Side-chain variants of a nanobody against a Pasteurellaceae plasmid stabilization protein

The target was a plasmid stabilization system protein from Pasteurellaceae, or possibly one domain of it. Its site was a largely helical surface on which lysines and an aspartate lay beside exposed hydrophobic side chains.

Target sequence: MANLILTTQAENDIDEIIDNVVEFTGYEQSGIKLHTDIFKKLKLLEFMPTIGITRNDGTRETFVRNYRIVYEIIEEDIFIITIIHTRRLYPRPS

Starting nanobody (VHH) sequence: EVQLVESGGGLVKPGGSLRLSCAASGFTIGDLIMAWFRQAPGKEREFVSAIDGYGNTYYVDSVKGRFTISRDNAKNSLYLQMNSLRAEDTAVYYCAALYVVPGTPKTYDYWGQGTLVTVSS

Backbone model:
């Protein structure tokens, strides 16, 4: 099985996403549910790194709800680069 | 007290079919990620198929179009329908349940004892 590594950026992205959904809904449980869904997807990715599609830059992407998980596979390790809402541009414009 | 028990393995000729079952007890499979893995002699255990809590299914490329994973929540059971079997499908097949602790990155894996599938002339 592959090792999955959350980058500091991805960890911060998860925190921001969860904070934003709790603020929007007013309910802590919304954040817990979304956090759980994200980590369920990450666990599945550990078992099958190829479930995502390849991007033009050689990274891969998969989705949980309206969020894109961008990752790369380096020697069977999975690096989660960022997690970003699907309505936002990626790569981020300057 | 948490158990996953696989059944349905056996000897089958190439091109044949088998249906594996996995009965869960001590927990409800509900919306968990459920998966099948297999381990051929002398090889590491490899992912075969999974079904998530939304009903999306996933397959390793070598089995796509031949294997079908399904879940029956009423029977608290997971299934793998295996068609067009090949010699390279010979392995011990394991059922797995993947639990994520809500609101945390922590996970637990639960595994069955395995059921042997032999595809041989």
């Amino acid at each position: 099985m592959a090792n999955l590594i959350l980058t500091t950026q991805a960890e911060n992205d998860i925190d921001e996403i969860i904070d934003n959904v709790v603020e929007f809904t007013g309910y802590e449980q919304s954040g817990i549910k979304l956090h759980t869904d994200i980590f369920k997807k990450l666990k599945l990715l550990e078992f099958m790194p190829t479930i995502g599609i390849t991007r033009n830059d050689g990274t891969r992407e998969t989705f949980v709800r309206n969020y894109r998980i961008v990752y790369e596979i380096i020697e069977e390790d999975i690096f989660i680069i960022t997690i970003i809402h699907t309505r936002r541009l990626y790569p981020r414009p300057s | 007290e948490v158990q996953l028990v696989e059944s349905g393995g056996g000897l089958v000729k190439p091109g044949g079919s088998l249906r594996l079952s996995c009965a869960a007890s001590g927990f409800t499979i509900g919306d968990l990620i459920m998966a099948w893995f297999r381990q051929a002699p002398g090889k590491e255990r490899e992912f075969v198929s999974a079904i998530d809590g939304y009903g999306n299914t996933y397959y390793v490329d070598s089995v796509k179009g031949r294997f079908t994973i399904s879940r029956d929540n009423a029977k608290n059971s997971l299934y793998l329908q295996m068609n067009s079997l090949r010699a390279e499908d010979t392995a011990v097949y394991y059922c797995a349940a993947l639990y994520v602790v809500p609101g945390t990155p922590k996970t637990y894996d639960y595994w069955g004892q395995g059921t042997l599938v032999t595809v041989s002339s």

All structures and binding effects described here were computed, not measured. Residues are numbered sequentially along each chain, not by an antibody scheme.

At the start, the binder's CDR3 lay along the target helix from His35 to Phe47, CDR1 met target Lys40, and CDR2 reached target Asp37, Lys41, Leu44 and Ile51. Each step swapped residues in the template, meaning the best design up to that point.

1. Swapping Gly53 to Asp in CDR2 seemed to enhance predicted affinity. Glycine had made no stable contact, whereas aspartate lay against target Lys40 and formed a salt bridge with it, while binder Asp31 lost its own bridge to that lysine. The new pairing apparently outweighed both this loss and the nearby negative charge of target Asp37. The variant became the template.

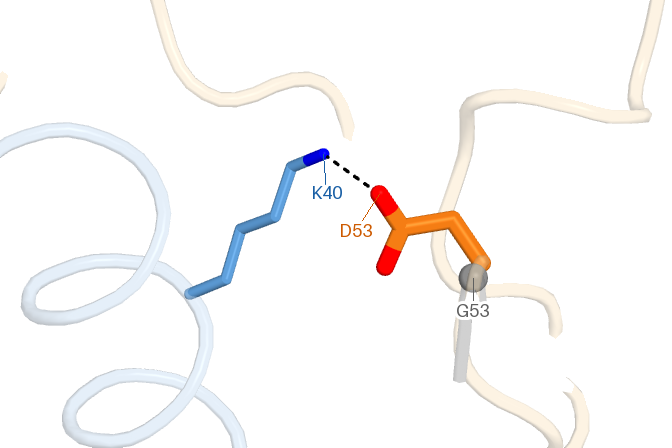
Gly53 to Asp beside target Lys40, with the old side chain in gray, the new one in orange and target residues in blue. In every panel, a dashed line is a polar contact in that particular model; some don't hold up in repeat predictions, and the text doesn't count them.

2. Per the model, binding moved upward after Leu98 to Ile, Tyr99 to Ile and Asp109 to Ser in CDR3. Ile98 rested on target Lys43 and Phe47 as leucine had, position 99 had no lasting contact in either form, and Ser109 gave up a salt bridge to target Lys43. That bridge therefore looked dispensable, although the contacts did not explain the gain. All three swaps were carried forward.

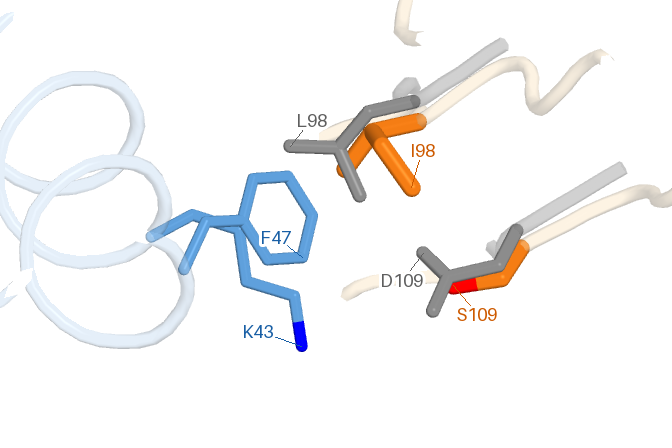
Leu98 to Ile and Asp109 to Ser, with target Lys43 and Phe47.

3. With Asp53 to Leu and Tyr59 to Ile in CDR2, and Thr104 to Ser in CDR3, the binder was predicted to fall far short of the template. It could not be placed reliably on the target. Leucine could not keep the salt bridge to target Lys40, but Gly53 had also lacked it, so this was probably only part of the cause. Binder Tyr59 and Thr104 had made only marginal contacts. The swaps were dropped.

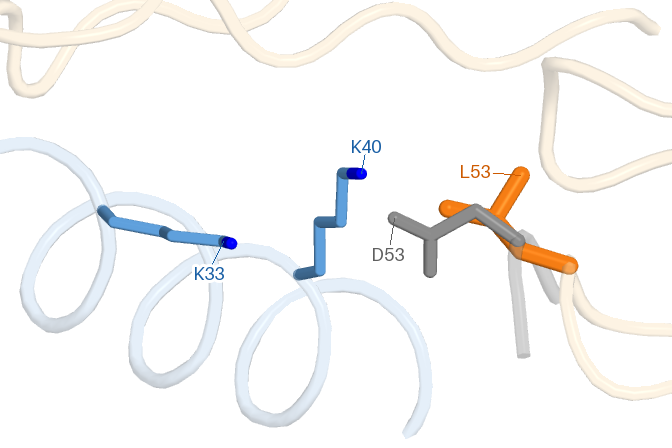
Asp53 to Leu, with target Lys33 and Lys40.

4. Tyr58 to Phe in CDR2, with Thr104 to Glu in CDR3, appeared to diminish computed affinity sharply. Phe58 kept target Leu44 and Ile51 and added Met48, while Glu104 made a backbone hydrogen bond to target His35. Binder Pro102 and Thr107 gained packing on target Ile32 and Lys43, respectively. However, binder Tyr54 no longer rested on target Asp37, and binder Gly103 lost its backbone hydrogen bond to target Thr36. These losses may have outweighed the added contacts, and the template stood.

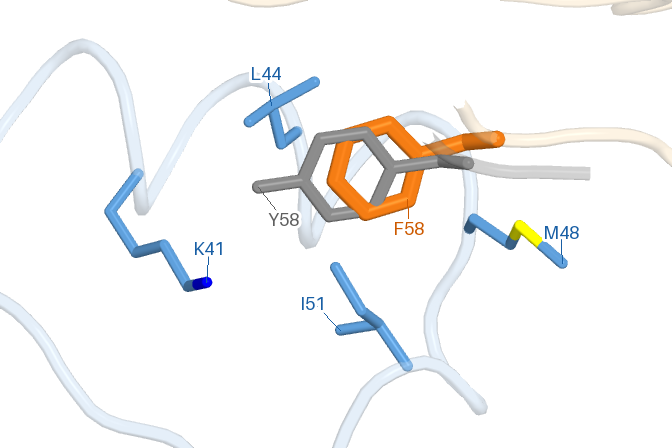
Tyr58 to Phe, with target Lys41, Leu44, Met48 and Ile51.

5. After Ile99 to Tyr and Thr107 to Ser in CDR3, modelled binding rose relative to the template. The restored Tyr99 still had no settled partner. Ser107 formed a hydrogen bond to target Lys43, which threonine had only grazed, perhaps because the hydroxyl could orient more freely without a neighbouring methyl group. The two effects were not separated, and both swaps entered the template.

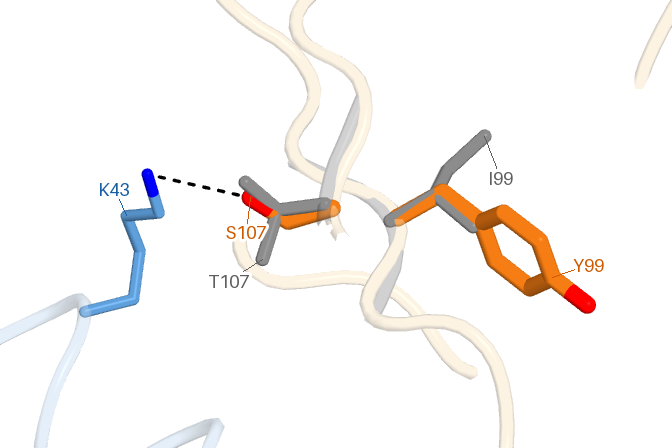
Thr107 to Ser and Ile99 to Tyr, with target Lys43.

6. Assessed with Val100 to Ile, Pro105 to Tyr and Lys106 to Glu in CDR3, the binder underperformed the template in the prediction. Ile100 retained target Thr36, Phe39 and Lys40, Tyr105 retained target Phe39, and position 106 remained unengaged. The backbone hydrogen bond from binder Gly103 to target Thr36 disappeared, suggesting that the larger side chains had shifted the loop. None of the swaps was kept.

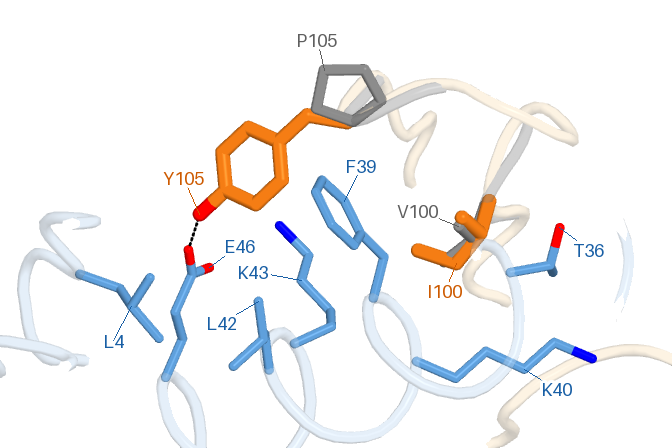
Val100 to Ile and Pro105 to Tyr, with target residues including Thr36, Phe39 and Lys40.

7. Ile33 to Leu in CDR1, with Pro102 to Asn in CDR3, seemed to reduce predicted affinity greatly. Isoleucine had spanned target Lys40 and Leu44, but leucine held only Leu44. Asn102 packed against target Ile32 and hydrogen-bonded to target Thr36, both of which proline had merely brushed. Elsewhere, binder Asp53 and Ile98 lost their packing on target Lys40 and Lys43, respectively, and the binder's Gly103 bond broke. Poorer cover of the lysines' hydrocarbon stems plausibly contributed, and the variant was set aside.

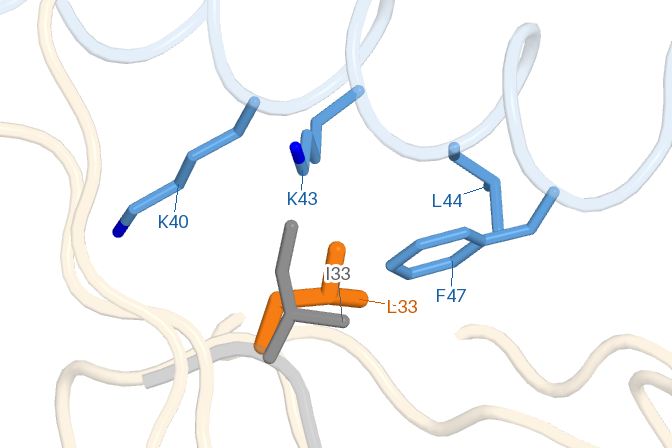
Ile33 to Leu, with target Lys40, Lys43, Leu44 and Phe47.

8. Per the model, binding moved steeply downward after Gly103 to Leu and Ser107 to Lys in CDR3. The original residues had hydrogen-bonded to target Thr36 and Lys43, respectively, and the variant gave no dependable bound structure. Leucine may have disfavoured a backbone shape open to glycine, and lysine may have been repelled by target Lys43. The template was unchanged.

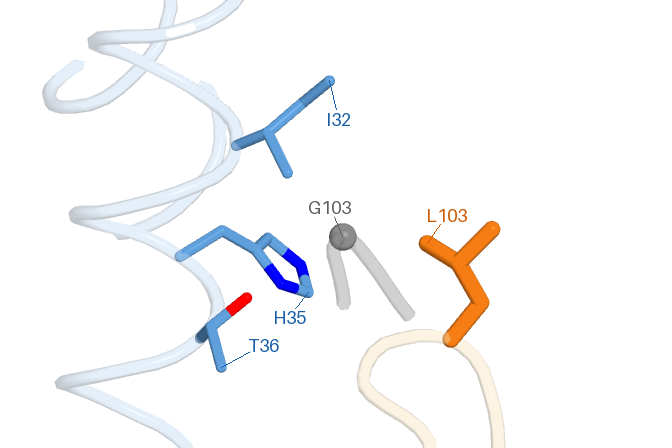
Gly103 to Leu, laid onto the template's pose, with target Ile32, His35 and Thr36.

9. Carrying Ile98 to Leu, Gly103 to Pro and Ser107 to Asp in CDR3, the binder was predicted to perform far below the template. Its position on the target was uncertain, so new contacts could not be read. Leu98 had packed against target Lys43 and Phe47 in the starting design, which cast more suspicion on the other swaps. Proline in particular would have restricted the backbone where glycine bonded to target Thr36. All three were discarded.

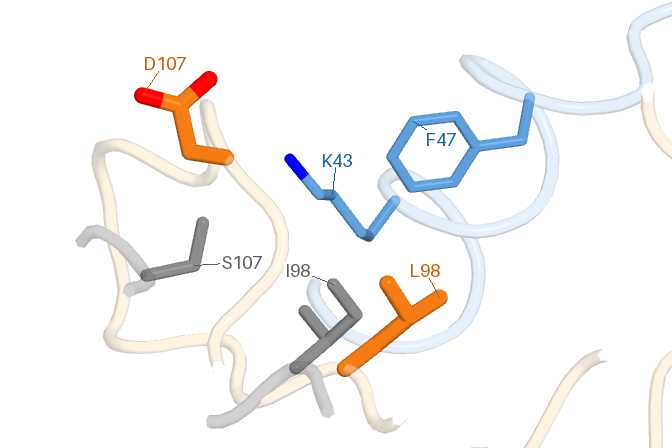
Ile98 to Leu and Ser107 to Asp, with target Lys43 and Phe47.

10. Gly30 to Ser in CDR1, with Asn56 to Asp in CDR2, seemed to leave predicted affinity intact. Neither position engaged the target consistently before or after, which probably explained why an added hydroxyl and charge mattered little. The template was retained.

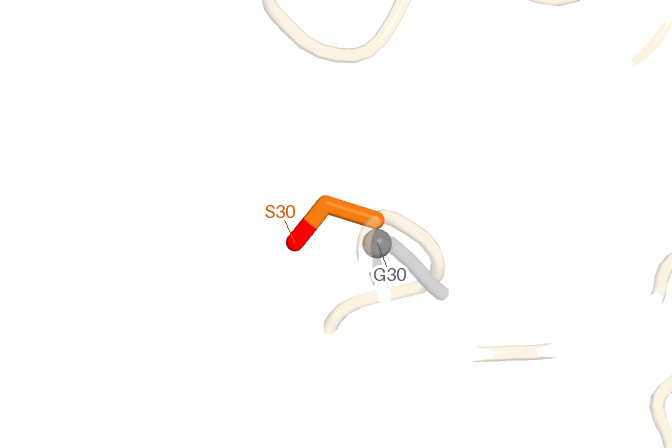
Gly30 to Ser, with no target residue near enough to be drawn.

11. After Tyr59 to Trp in CDR2 and Val100 to Pro in CDR3, computed binding dropped far below that of the template. No trustworthy complex emerged. Tyrosine had only skimmed target Met48, whereas valine had nestled among target Thr36, Phe39 and Lys40. Proline could have distorted this central contact, although the bulk of tryptophan could also have interfered. Neither swap was adopted.

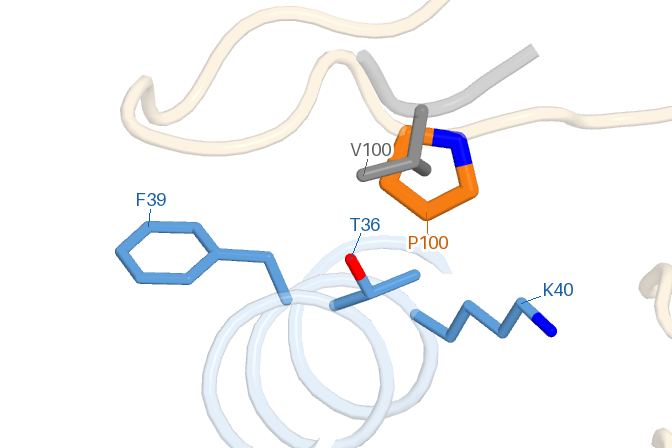
Val100 to Pro, with target Thr36, Phe39 and Lys40.

12. Assessed with Asp53 to Thr in CDR2, and Ile98 to Pro and Ser107 to Thr in CDR3, the modelled binder greatly underperformed the template. It found no well-defined placement. Earlier designs had accommodated Thr107, so likelier causes were the missing charge opposite target Lys40 and a proline where isoleucine had covered target Lys43 and Phe47. The template stood.

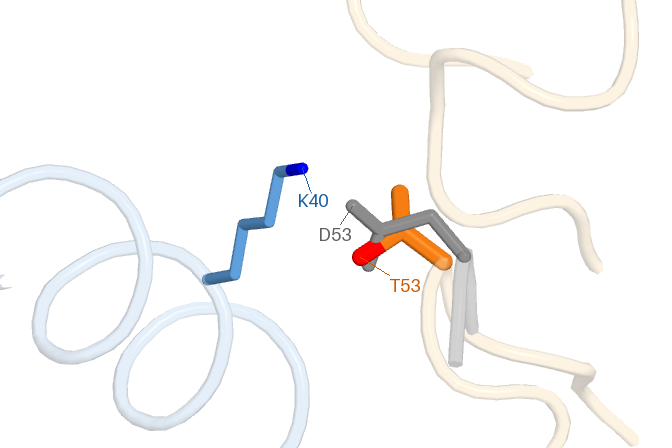
Asp53 to Thr, laid onto the template's pose, with target Lys40.

13. Pro105 to Tyr alone, in CDR3, appeared to diminish predicted affinity. Proline had rested on target Phe39, and tyrosine reached target Leu6 and His35 as well. The wider contact did not help, possibly because proline's rigid ring had supported the shape of the loop. This swap may also have contributed to the decline in step 6, and proline was kept.

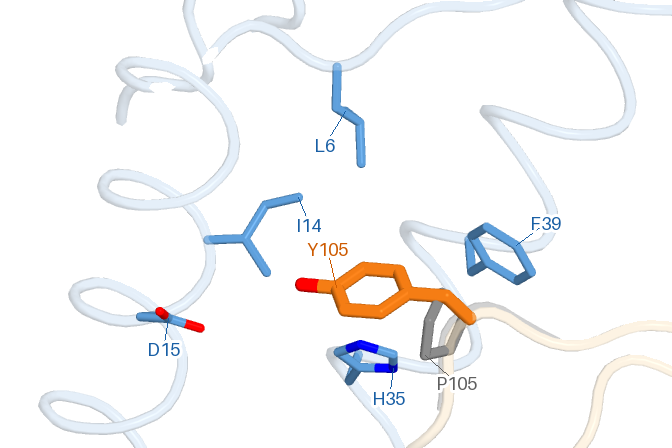
Pro105 to Tyr, with target residues including Leu6, His35 and Phe39.

14. Per the model, binding moved downward after Ala50 to Ser in CDR2. Both residues made only glancing contact with target Leu44, but binder Asp31 lost its backbone hydrogen bond to target Lys40. A hydroxyl may have suited the neighbourhood of a leucine poorly, though the local contacts did not explain the more distant loss. Alanine remained.

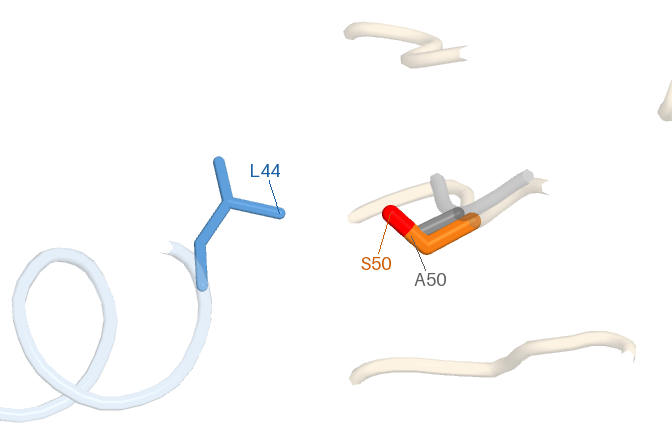
Ala50 to Ser, with target Leu44.

15. With Tyr59 to Phe in CDR2, the binder was predicted to perform like the template. Either ring only brushed target Met48, so the tyrosine hydroxyl apparently added little at this edge of the interface. The swap was not carried forward.

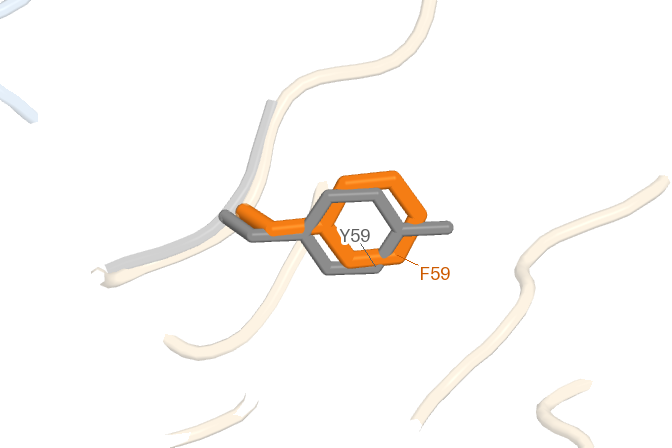
Tyr59 to Phe, with no target residue near enough to be drawn.

16. Asp31 to Asn in CDR1, with Pro102 to Ala in CDR3, seemed to lower computed affinity. Asn31 preserved the backbone hydrogen bond to target Lys40, and Ala102 touched target Ile32 and Thr36 as lightly as proline had. The contacts thus gave no explanation, although weaker attraction to the target's lysines or a looser loop was possible. The template was retained.

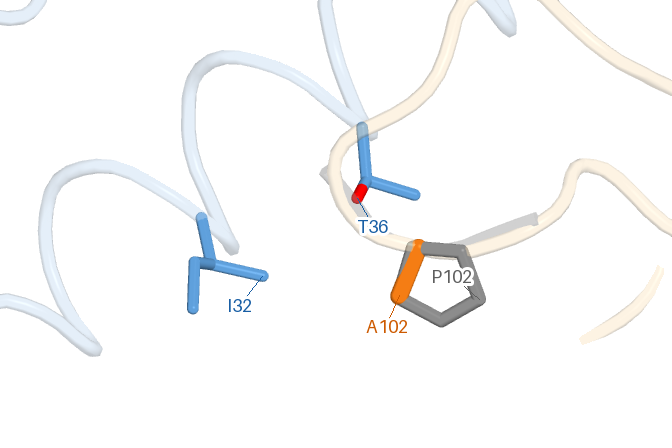
Pro102 to Ala, with target Ile32 and Thr36.

The best design overall came from step 5. It differed from the start by Gly53 to Asp, Leu98 to Ile, Thr107 to Ser and Asp109 to Ser, and it was predicted to bind far better, with a confidently modelled interface.

Final sequence: EVQLVESGGGLVKPGGSLRLSCAASGFTIGDLIMAWFRQAPGKEREFVSAIDDYGNTYYVDSVKGRFTISRDNAKNSLYLQMNSLRAEDTAVYYCAAIYVVPGTPKSYSYWGQGTLVTVSS

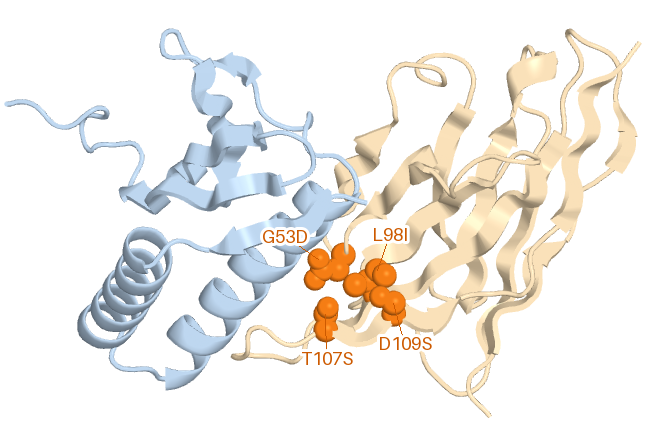
The final complex, with the target in pale blue, the binder in pale orange and side chains that differ from the start as orange spheres.

The predictions favoured a binder that gave target Lys40 and Lys43 both polar partners and nonpolar cover. Binder Asp53, the only swap shown to help on its own, supplied a carboxylate for Lys40, alongside the branched side chains of binder Ile33 and Val100. Target Lys43 was met by binder Ile98 and the small hydroxyl side chain of binder Ser107. Aromatic residues completed the interface: the binder's framework Phe37 and Phe47, which were never varied, covered target Met1, Phe47 and Met48, while binder Tyr54 met target Asp37 and binder Tyr58 lay on target Leu44 and Ile51.

In the binder, the predictions also favoured keeping Ala50, Pro105 and Gly103 with its backbone bond to target Thr36. Serine at 50 and tyrosine at 105 were each unfavourable alone. New prolines at 98, 100 or 103, charged residues at 107, leucine at 33 and removal of the carboxylate at 53 also looked best avoided, although that evidence came only from combined swaps.